The target was a beta-lactamase from Hydrogenimonas.

Target sequence: MEEKQYTLDEAIELYENEKYEESLKALKQHKKNAEAQYYLGMIYYEGFGVEKDIETAKYWFKRASRQGSLDGEYMLLCCEGNTTSCCKA

Starting nanobody, numbered sequentially along the chain: EVQLVESGGGVVQPGGSLRLSCAASGFPLRLLTMYWYRQAAGIERELIARIRRRGKTEYVDSVKGRFTISRDNSENTMYLQMNSLRAEDTGLYYCAKREGSRSDDPEVIWGQGTLVTVSS

Predicted starting complex, target first:
Amino acid sequence: MEEKQYTLDEAIELYENEKYEESLKALKQHKKNAEAQYYLGMIYYEGFGVEKDIETAKYWFKRASRQGSLDGEYMLLCCEGNTTSCCKA
Amino acid sequence: EVQLVESGGGVVQPGGSLRLSCAASGFPLRLLTMYWYRQAAGIERELIARIRRRGKTEYVDSVKGRFTISRDNSENTMYLQMNSLRAEDTGLYYCAKREGSRSDDPEVIWGQGTLVTVSS
């Protein structure tokens, strides 16, 4: 009950300022939002402030993709394909 | 897997301009925060600019107003437009991507660097 409340913009700003552990907590308050889902995926994909977890990353990217996130769709393909798909950017 | 290749360096007079390029492969630049660093002889590399995924740009005071970072997502290339160049801008310029690790030892992917010489 004492957890700090973050807006979506604050959660993204934390990510962009490389405050990844706090960003993770803030993003989890917005689990239904496609942008938040994309950044959650990136945190686990890269291992920002957490251990890399590709399966968790795929889960979040898939959620973002289903809501029309093109970046989420691209990253999901990277996670499901080989690194060659990511190299063609 | 990520590879970065800088180009566009050269010799220029004070007050002149140069545009550096950073061609990336292995990951789309549009999805990353990307960085420019520079290194003068005998000095450690210093961060000078970054561009965030959503396009926000940030600069250290010594280059603010003179340098502009941008990118072309279709070419997967980042740029640094350098105007009003000064002798102290001389050095090797690197683009960089940071990779995550569990808070232990963040990794930085560097290019080979491109030399900028501002001759007085």
């Amino acid at each position: 009950m004492e957890e700090k409340q973050y807006t979506l913009d604050e959660a993204i700003e934390l990510y962009e300022n490389e405050k990844y552990e706090e960003s993770l907590k803030a993003l989890k308050q917005h689990k239904k939002n496609a942008e938040a889902q994309y950044y959650l995926g990136m945190i686990y994909y890269e291992g920002f402030g957490v251990e890399k977890d590709i399966e968790t990353a795929k889960y979040w990217f898939k959620r973002a993709s289903r809501q029309g996130s093109l970046d989420g769709e691209y990253m999901l393909l990277c996670c499901e394909g080989n690194t060659t798909s990511c190299c063609k950017a | 897997e990520v590879q970065l290749v800088e180009s566009g360096g050269g010799v220029v007079q004070p007050g002149g301009s140069l545009r550096l390029s950073c061609a990336a492969s292995g990951f789309p630049l549009r999805l990353l925060t990307m960085y420019w660093y520079r290194q003068a002889a005998g000095i450690e590399r210093e961060l000078i600019a970054r561009i965030r995924r959503r396009g926000k740009t940030e600069y250290v005071d010594s280059v603010k107003g003179r340098f502009t970072i941008s990118r072309d997502n279709s070419e997967n290339t980042m740029y640094l437009q350098m105007n009003s160049l000064r002798a102290e801008d001389t050095g090797l310029y690197y683009c960089a991507k940071r990779e995550g690790s569990r808070s232990d030892d963040p990794e930085v992917i560097w290019g080979q660097g491109t030399l900028v010489t501002v001759s007085s």

All structures and binding effects here were computed, not measured.

Where Pro28Leu and Glu99Arg were made in the first trial, the binder's predicted affinity climbed, and the variant became the template. In CDR1, Leu28 lay against target Tyr74 as proline had, while Arg99 in CDR3 only grazed target Glu46 and Phe48, like the glutamate before it. Removing a negative charge near Glu46 may have helped, but neither change was tested alone.

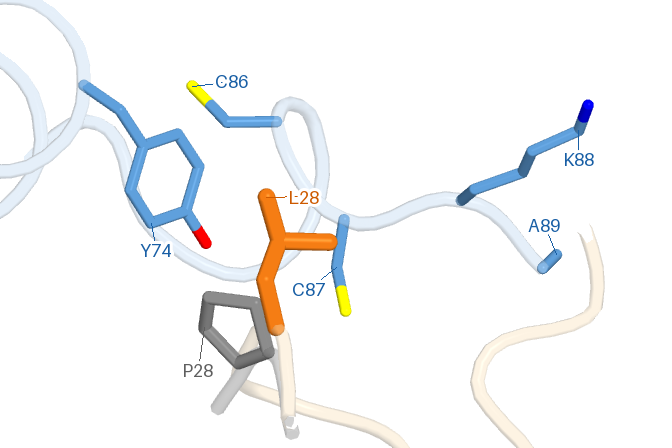
Pro28Leu beside target Tyr74 and Cys87, with the old side chain gray, the new one orange and target residues blue. Dashes in these pictures mark polar contacts in a single prediction; some don't hold up in repeat predictions, and the text doesn't count them.

Trial 2 combined Glu58Ala and Gly100Tyr, and the computed consequence for binding was a large loss. Glu58 in CDR2 had sat near the like-charged target Glu13, and Gly100 in CDR3 had shared a backbone hydrogen bond with target Glu46. The variant could not be placed reliably, leaving its contacts unknown.

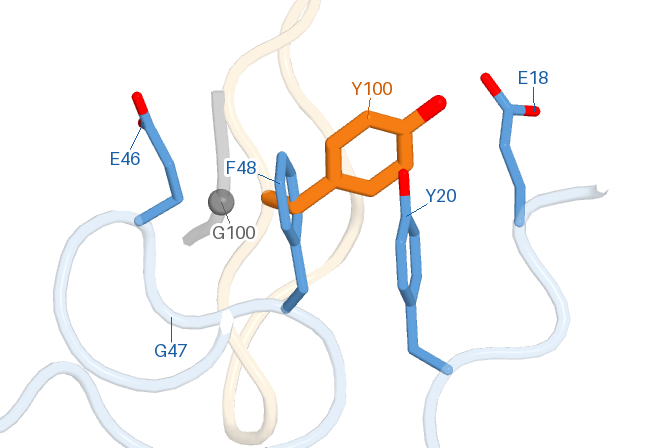
Gly100Tyr laid onto the template's pose, near target Glu46, Gly47 and Phe48.

Trial 3, Leu28Pro with Arg98Lys, was predicted to bind much like the template, which was retained. Proline again rested on target Tyr74. In CDR3, lysine lost Arg98's salt bridge to target Glu18, but the binder shifted and made other contacts that may have compensated, including a bridge from Arg54 to target Glu35.

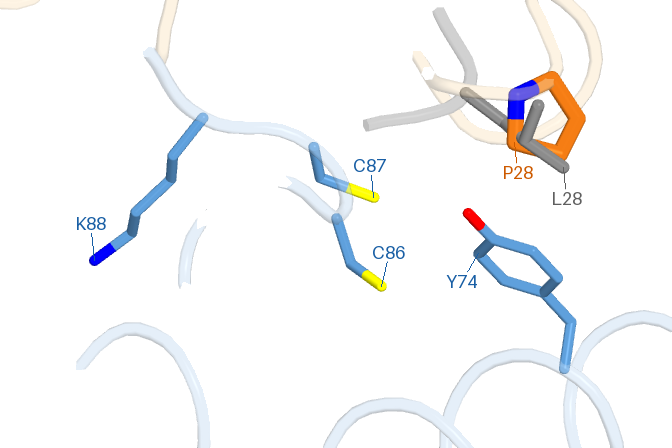
Leu28Pro beside target Tyr74 and Cys87.

With Arg98Asn alone in trial 4, modelled affinity was preserved and the template stayed. The bridge to target Glu18 again disappeared as the binder shifted, while Arg99 settled against target Phe48 and the Ser101 backbone bonded to Glu18. Arg98 therefore seemed dispensable in this template.

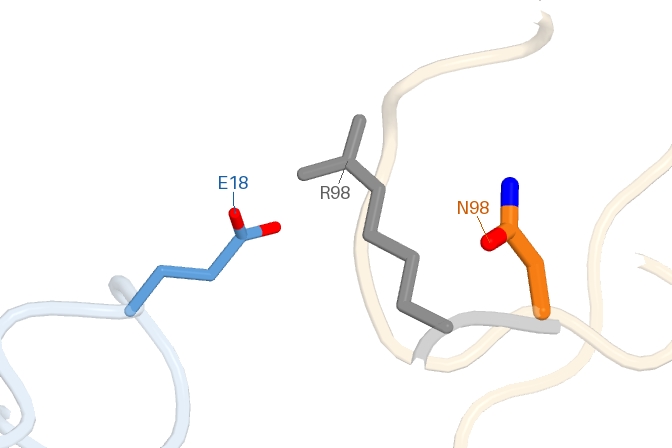
Arg98Asn next to target Glu18.

For Arg53Glu and Gly100Val in trial 5, the prediction was a large loss of binding, with no dependable pose. Arg53 in CDR2 had bridged target Glu35 and Asp71, lain against Tyr38 and Tyr39, and hydrogen-bonded to Tyr39. Glutamate between those acids would probably be repelled, though valine at position 100 may also have contributed.

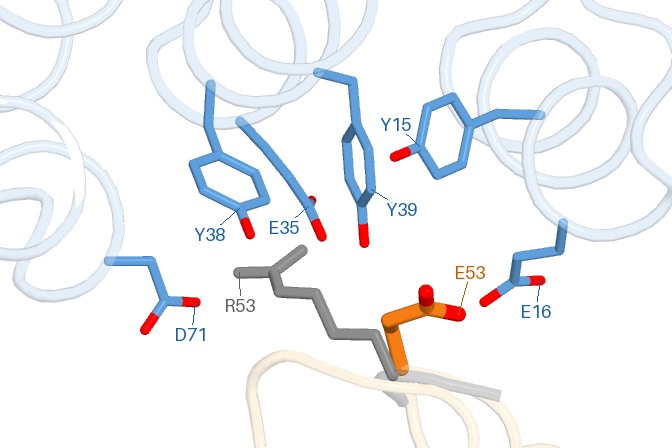
Arg53Glu among target Glu35, Tyr38, Tyr39 and Asp71.

Trial 6, Leu32Val with Arg52Thr, was predicted to bind far more tightly and became the template. Position 32 in CDR1 only brushed target Met42 with either residue. In CDR2, Arg52 had formed salt bridges with target Glu13 and Glu16 and a hydrogen bond with Asn17, whereas threonine lay against Glu16 and hydrogen-bonded to it. A compact polar residue may fit this helix better, but the contacts did not establish which change mattered.

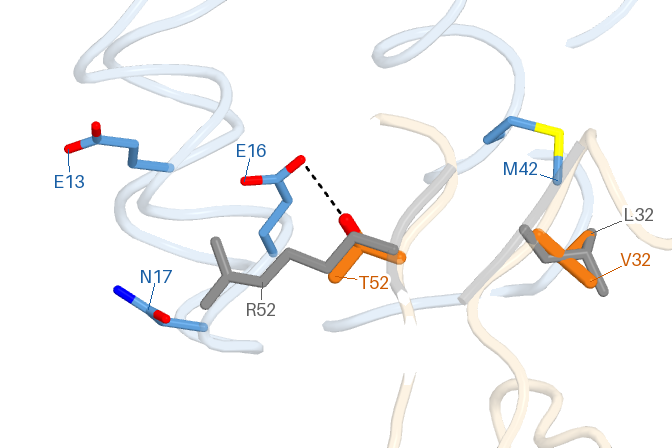
Arg52Thr and Leu32Val with target Glu13, Glu16, Asn17 and Met42.

When trial 7 introduced Leu28Tyr and Arg53Lys, expected affinity fell sharply. Tyr28 kept leucine's contact with target Tyr74 but not with Ala89. Lys53 still bridged target Asp71 but no longer Glu35, and in the shifted pose binder Leu31 left target Met75. Lysine may be unable to span both acids as arginine's broad guanidinium group did, although its effect was not isolated.

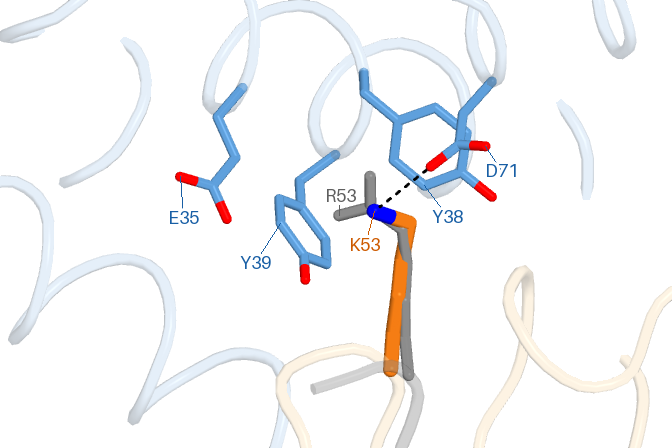
Arg53Lys among target Glu35, Tyr38, Tyr39 and Asp71.

Trial 8 tested Leu31Trp, and the computed effect on binding was a large loss. This CDR1 leucine had nestled against target Asp71, Tyr74 and Met75, with its backbone hydrogen-bonded to Tyr38. No trustworthy pose emerged with tryptophan, suggesting that the site had too little room for an indole ring.

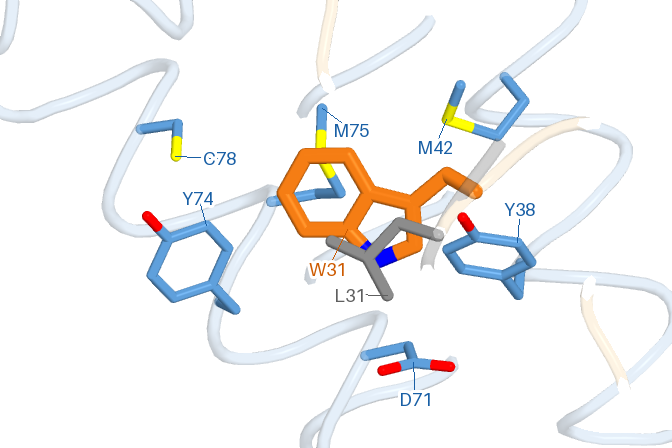
Leu31Trp among target Tyr38, Asp71, Tyr74 and Met75.

Gly100Tyr alone, in trial 9, was predicted to bind more loosely than the template. Tyrosine leaned on target Phe48, but glycine's backbone hydrogen bond to target Glu46 was gone. The aromatic contact apparently did not repay the cost of a side chain where the loop may need glycine's flexibility.

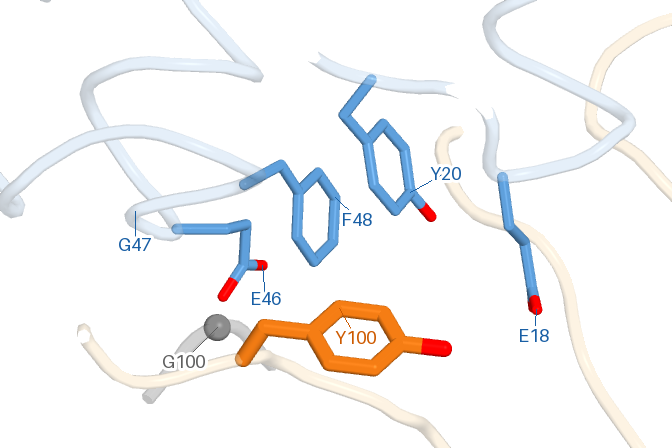
Gly100Tyr near target Glu46, Gly47 and Phe48.

Where Arg50Glu was made in trial 10, predicted affinity dropped. Arg50 in CDR2 had donated a hydrogen bond to the backbone of target Glu16, which glutamate scarcely reached. Another negative charge probably suited this acidic stretch poorly.

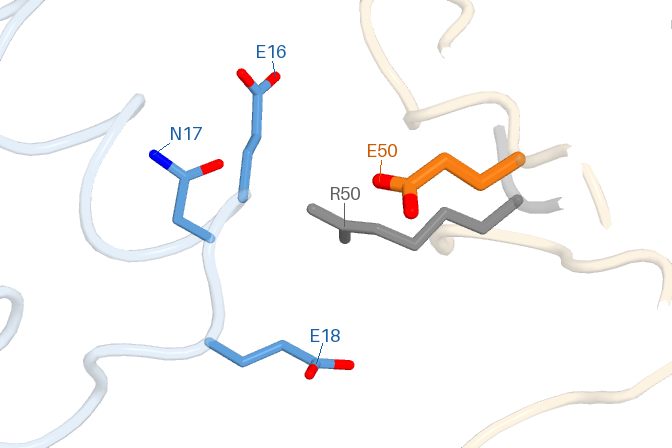
Arg50Glu facing target Glu16, Asn17 and Glu18.

Trial 11 made Val108Tyr, and the modelled result was a gain in binding, so the change entered the template. Valine at this CDR3 position had made no lasting target contact. Tyrosine's longer reach and hydroxyl group allowed a hydrogen bond to target Glu18, a plausible source of the gain, and binder Arg98 also came to rest on target Phe48.

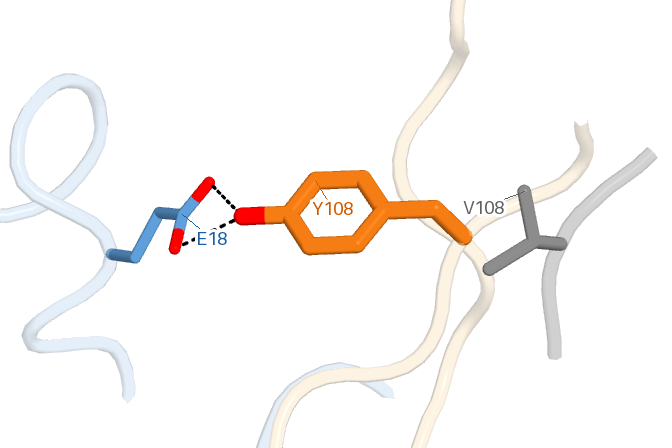
Val108Tyr next to target Glu18.

Trial 12, Arg50Leu with Ser101Val, was expected to bind far more loosely than the template. Leucine could not replace Arg50's hydrogen bonds to the target's Glu16 backbone and Asn17. In CDR3, valine merely skimmed the target loop around Gly47, as serine had. Either the lost bonds or a branched side chain in CDR3 could have contributed.

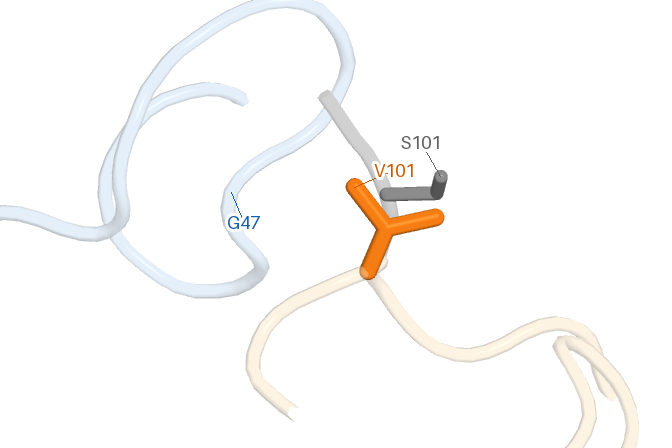
Ser101Val near target Gly47.

With Val32His and Arg50Asn in trial 13, computed affinity held about level, and the template was kept. His32 touched target Met42 and Glu46 only lightly, and Asn50 lost the bonds to target Glu16 and Asn17. New hydrogen bonds from binder Ser103 to the target backbone at Glu18 and Tyr20 may have compensated, so losing Arg50 was not always costly.

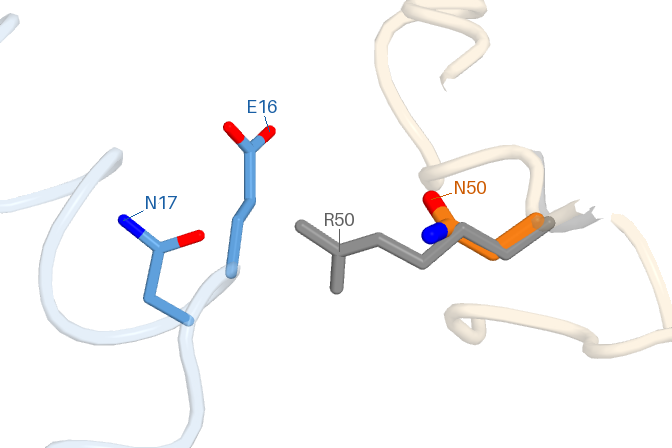
Arg50Asn facing target Glu16 and Asn17.

Leu29Ile and Tyr108Leu came together in trial 14, with a predicted loss of binding. Position 29 in CDR1 had no persistent target contact before or after, while Leu108 gave up the hydrogen bond to target Glu18. This agreed with a role for the tyrosine hydroxyl, although an indirect effect of Ile29 remained possible.

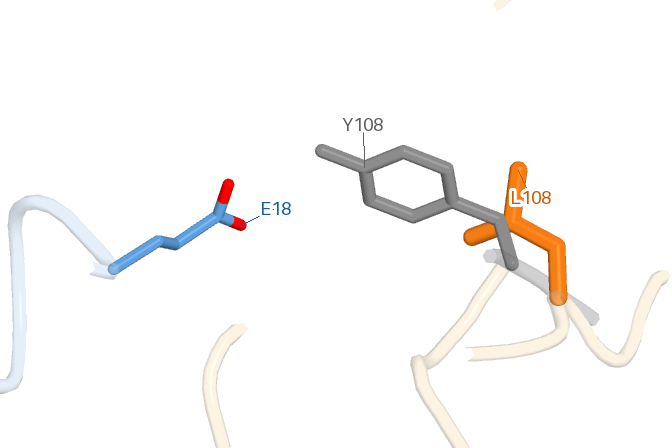
Tyr108Leu next to target Glu18.

Trial 15, Arg50Tyr with Gly100Ser, was modelled as binding far more weakly than the template. Tyr50 only grazed target Asn17, losing arginine's hydrogen bonds. Ser100 lay against target Glu46 and bonded to its backbone, where glycine in this template had made only glancing contact. Those additions apparently did not offset the loss of arginine, glycine or both.

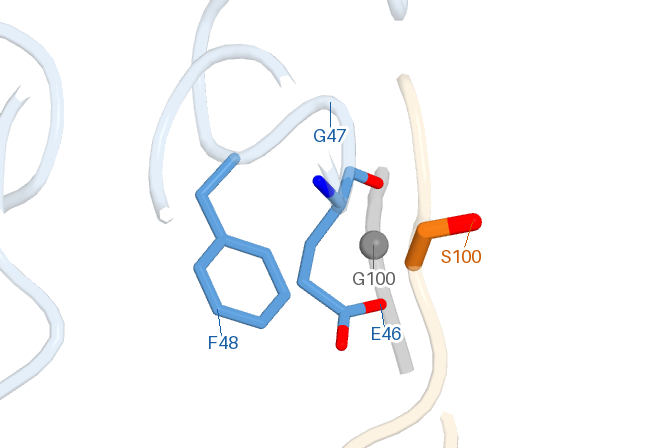
Gly100Ser beside target Glu46, Gly47 and Phe48.

When trial 16 made Ser101Leu, predicted affinity declined. Serine had hardly touched the target loop, whereas leucine formed a backbone hydrogen bond with target Gly47. Binder Arg54 also switched a salt bridge from target Glu16 to Glu35. These contacts did not clearly explain the decline.

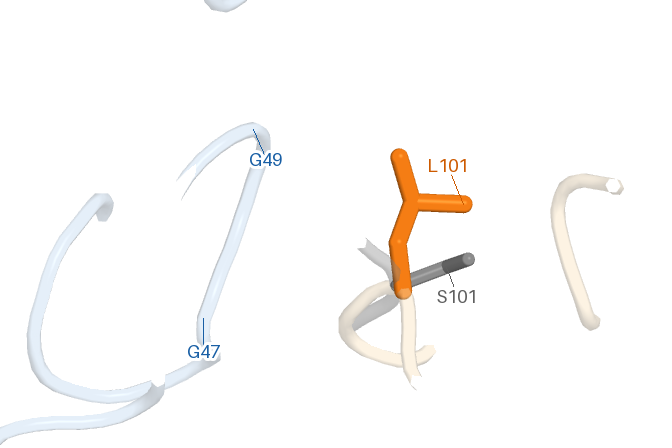
Ser101Leu near target Gly47 and Gly49.

The best design was the template from trial 11, carrying Pro28Leu, Leu32Val, Arg52Thr, Glu99Arg and Val108Tyr. It was predicted to bind far better than the starting nanobody, with a confidently modelled interface.

Final sequence: EVQLVESGGGVVQPGGSLRLSCAASGFLLRLVTMYWYRQAAGIERELIARITRRGKTEYVDSVKGRFTISRDNSENTMYLQMNSLRAEDTGLYYCAKRRGSRSDDPEYIWGQGTLVTVSS

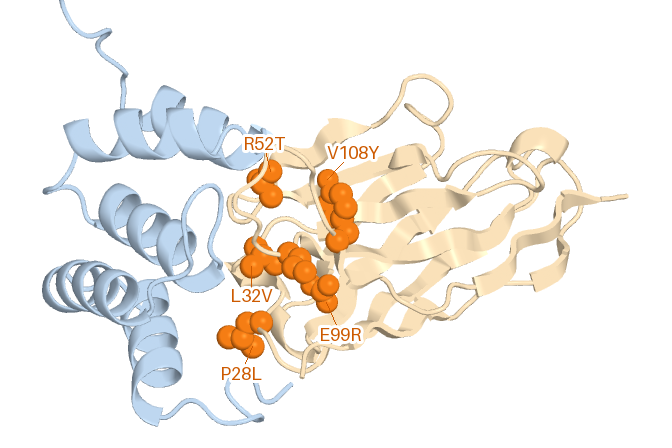
The final complex, with the target pale blue, the binder pale orange and side chains that differ from the start as orange spheres.

Overall, the predictions favored a binder that met this acidic target with positive charges and hydrogen-bond donors. The binder's Arg53 spanned target Glu35 and Asp71, supported by Arg30 at target Asp71, Arg54 at target Asp9 and Glu16, and Lys97 at target Glu46. Binder Leu31 supplied a medium-sized hydrophobic side chain against target Tyr74 and Met75. Tyrosine was preferred at binder position 108, reaching target Glu18, and Thr52 was favored together with Val32. Arg50 was worth keeping, although asparagine was tolerated alongside His32, while position 98 seemed more forgiving.

The predictions argued against tryptophan at binder position 31, glutamate at 50, replacing Gly100, and larger hydrophobic residues in place of Ser101. Paired changes also cautioned against replacing Arg53, even with lysine.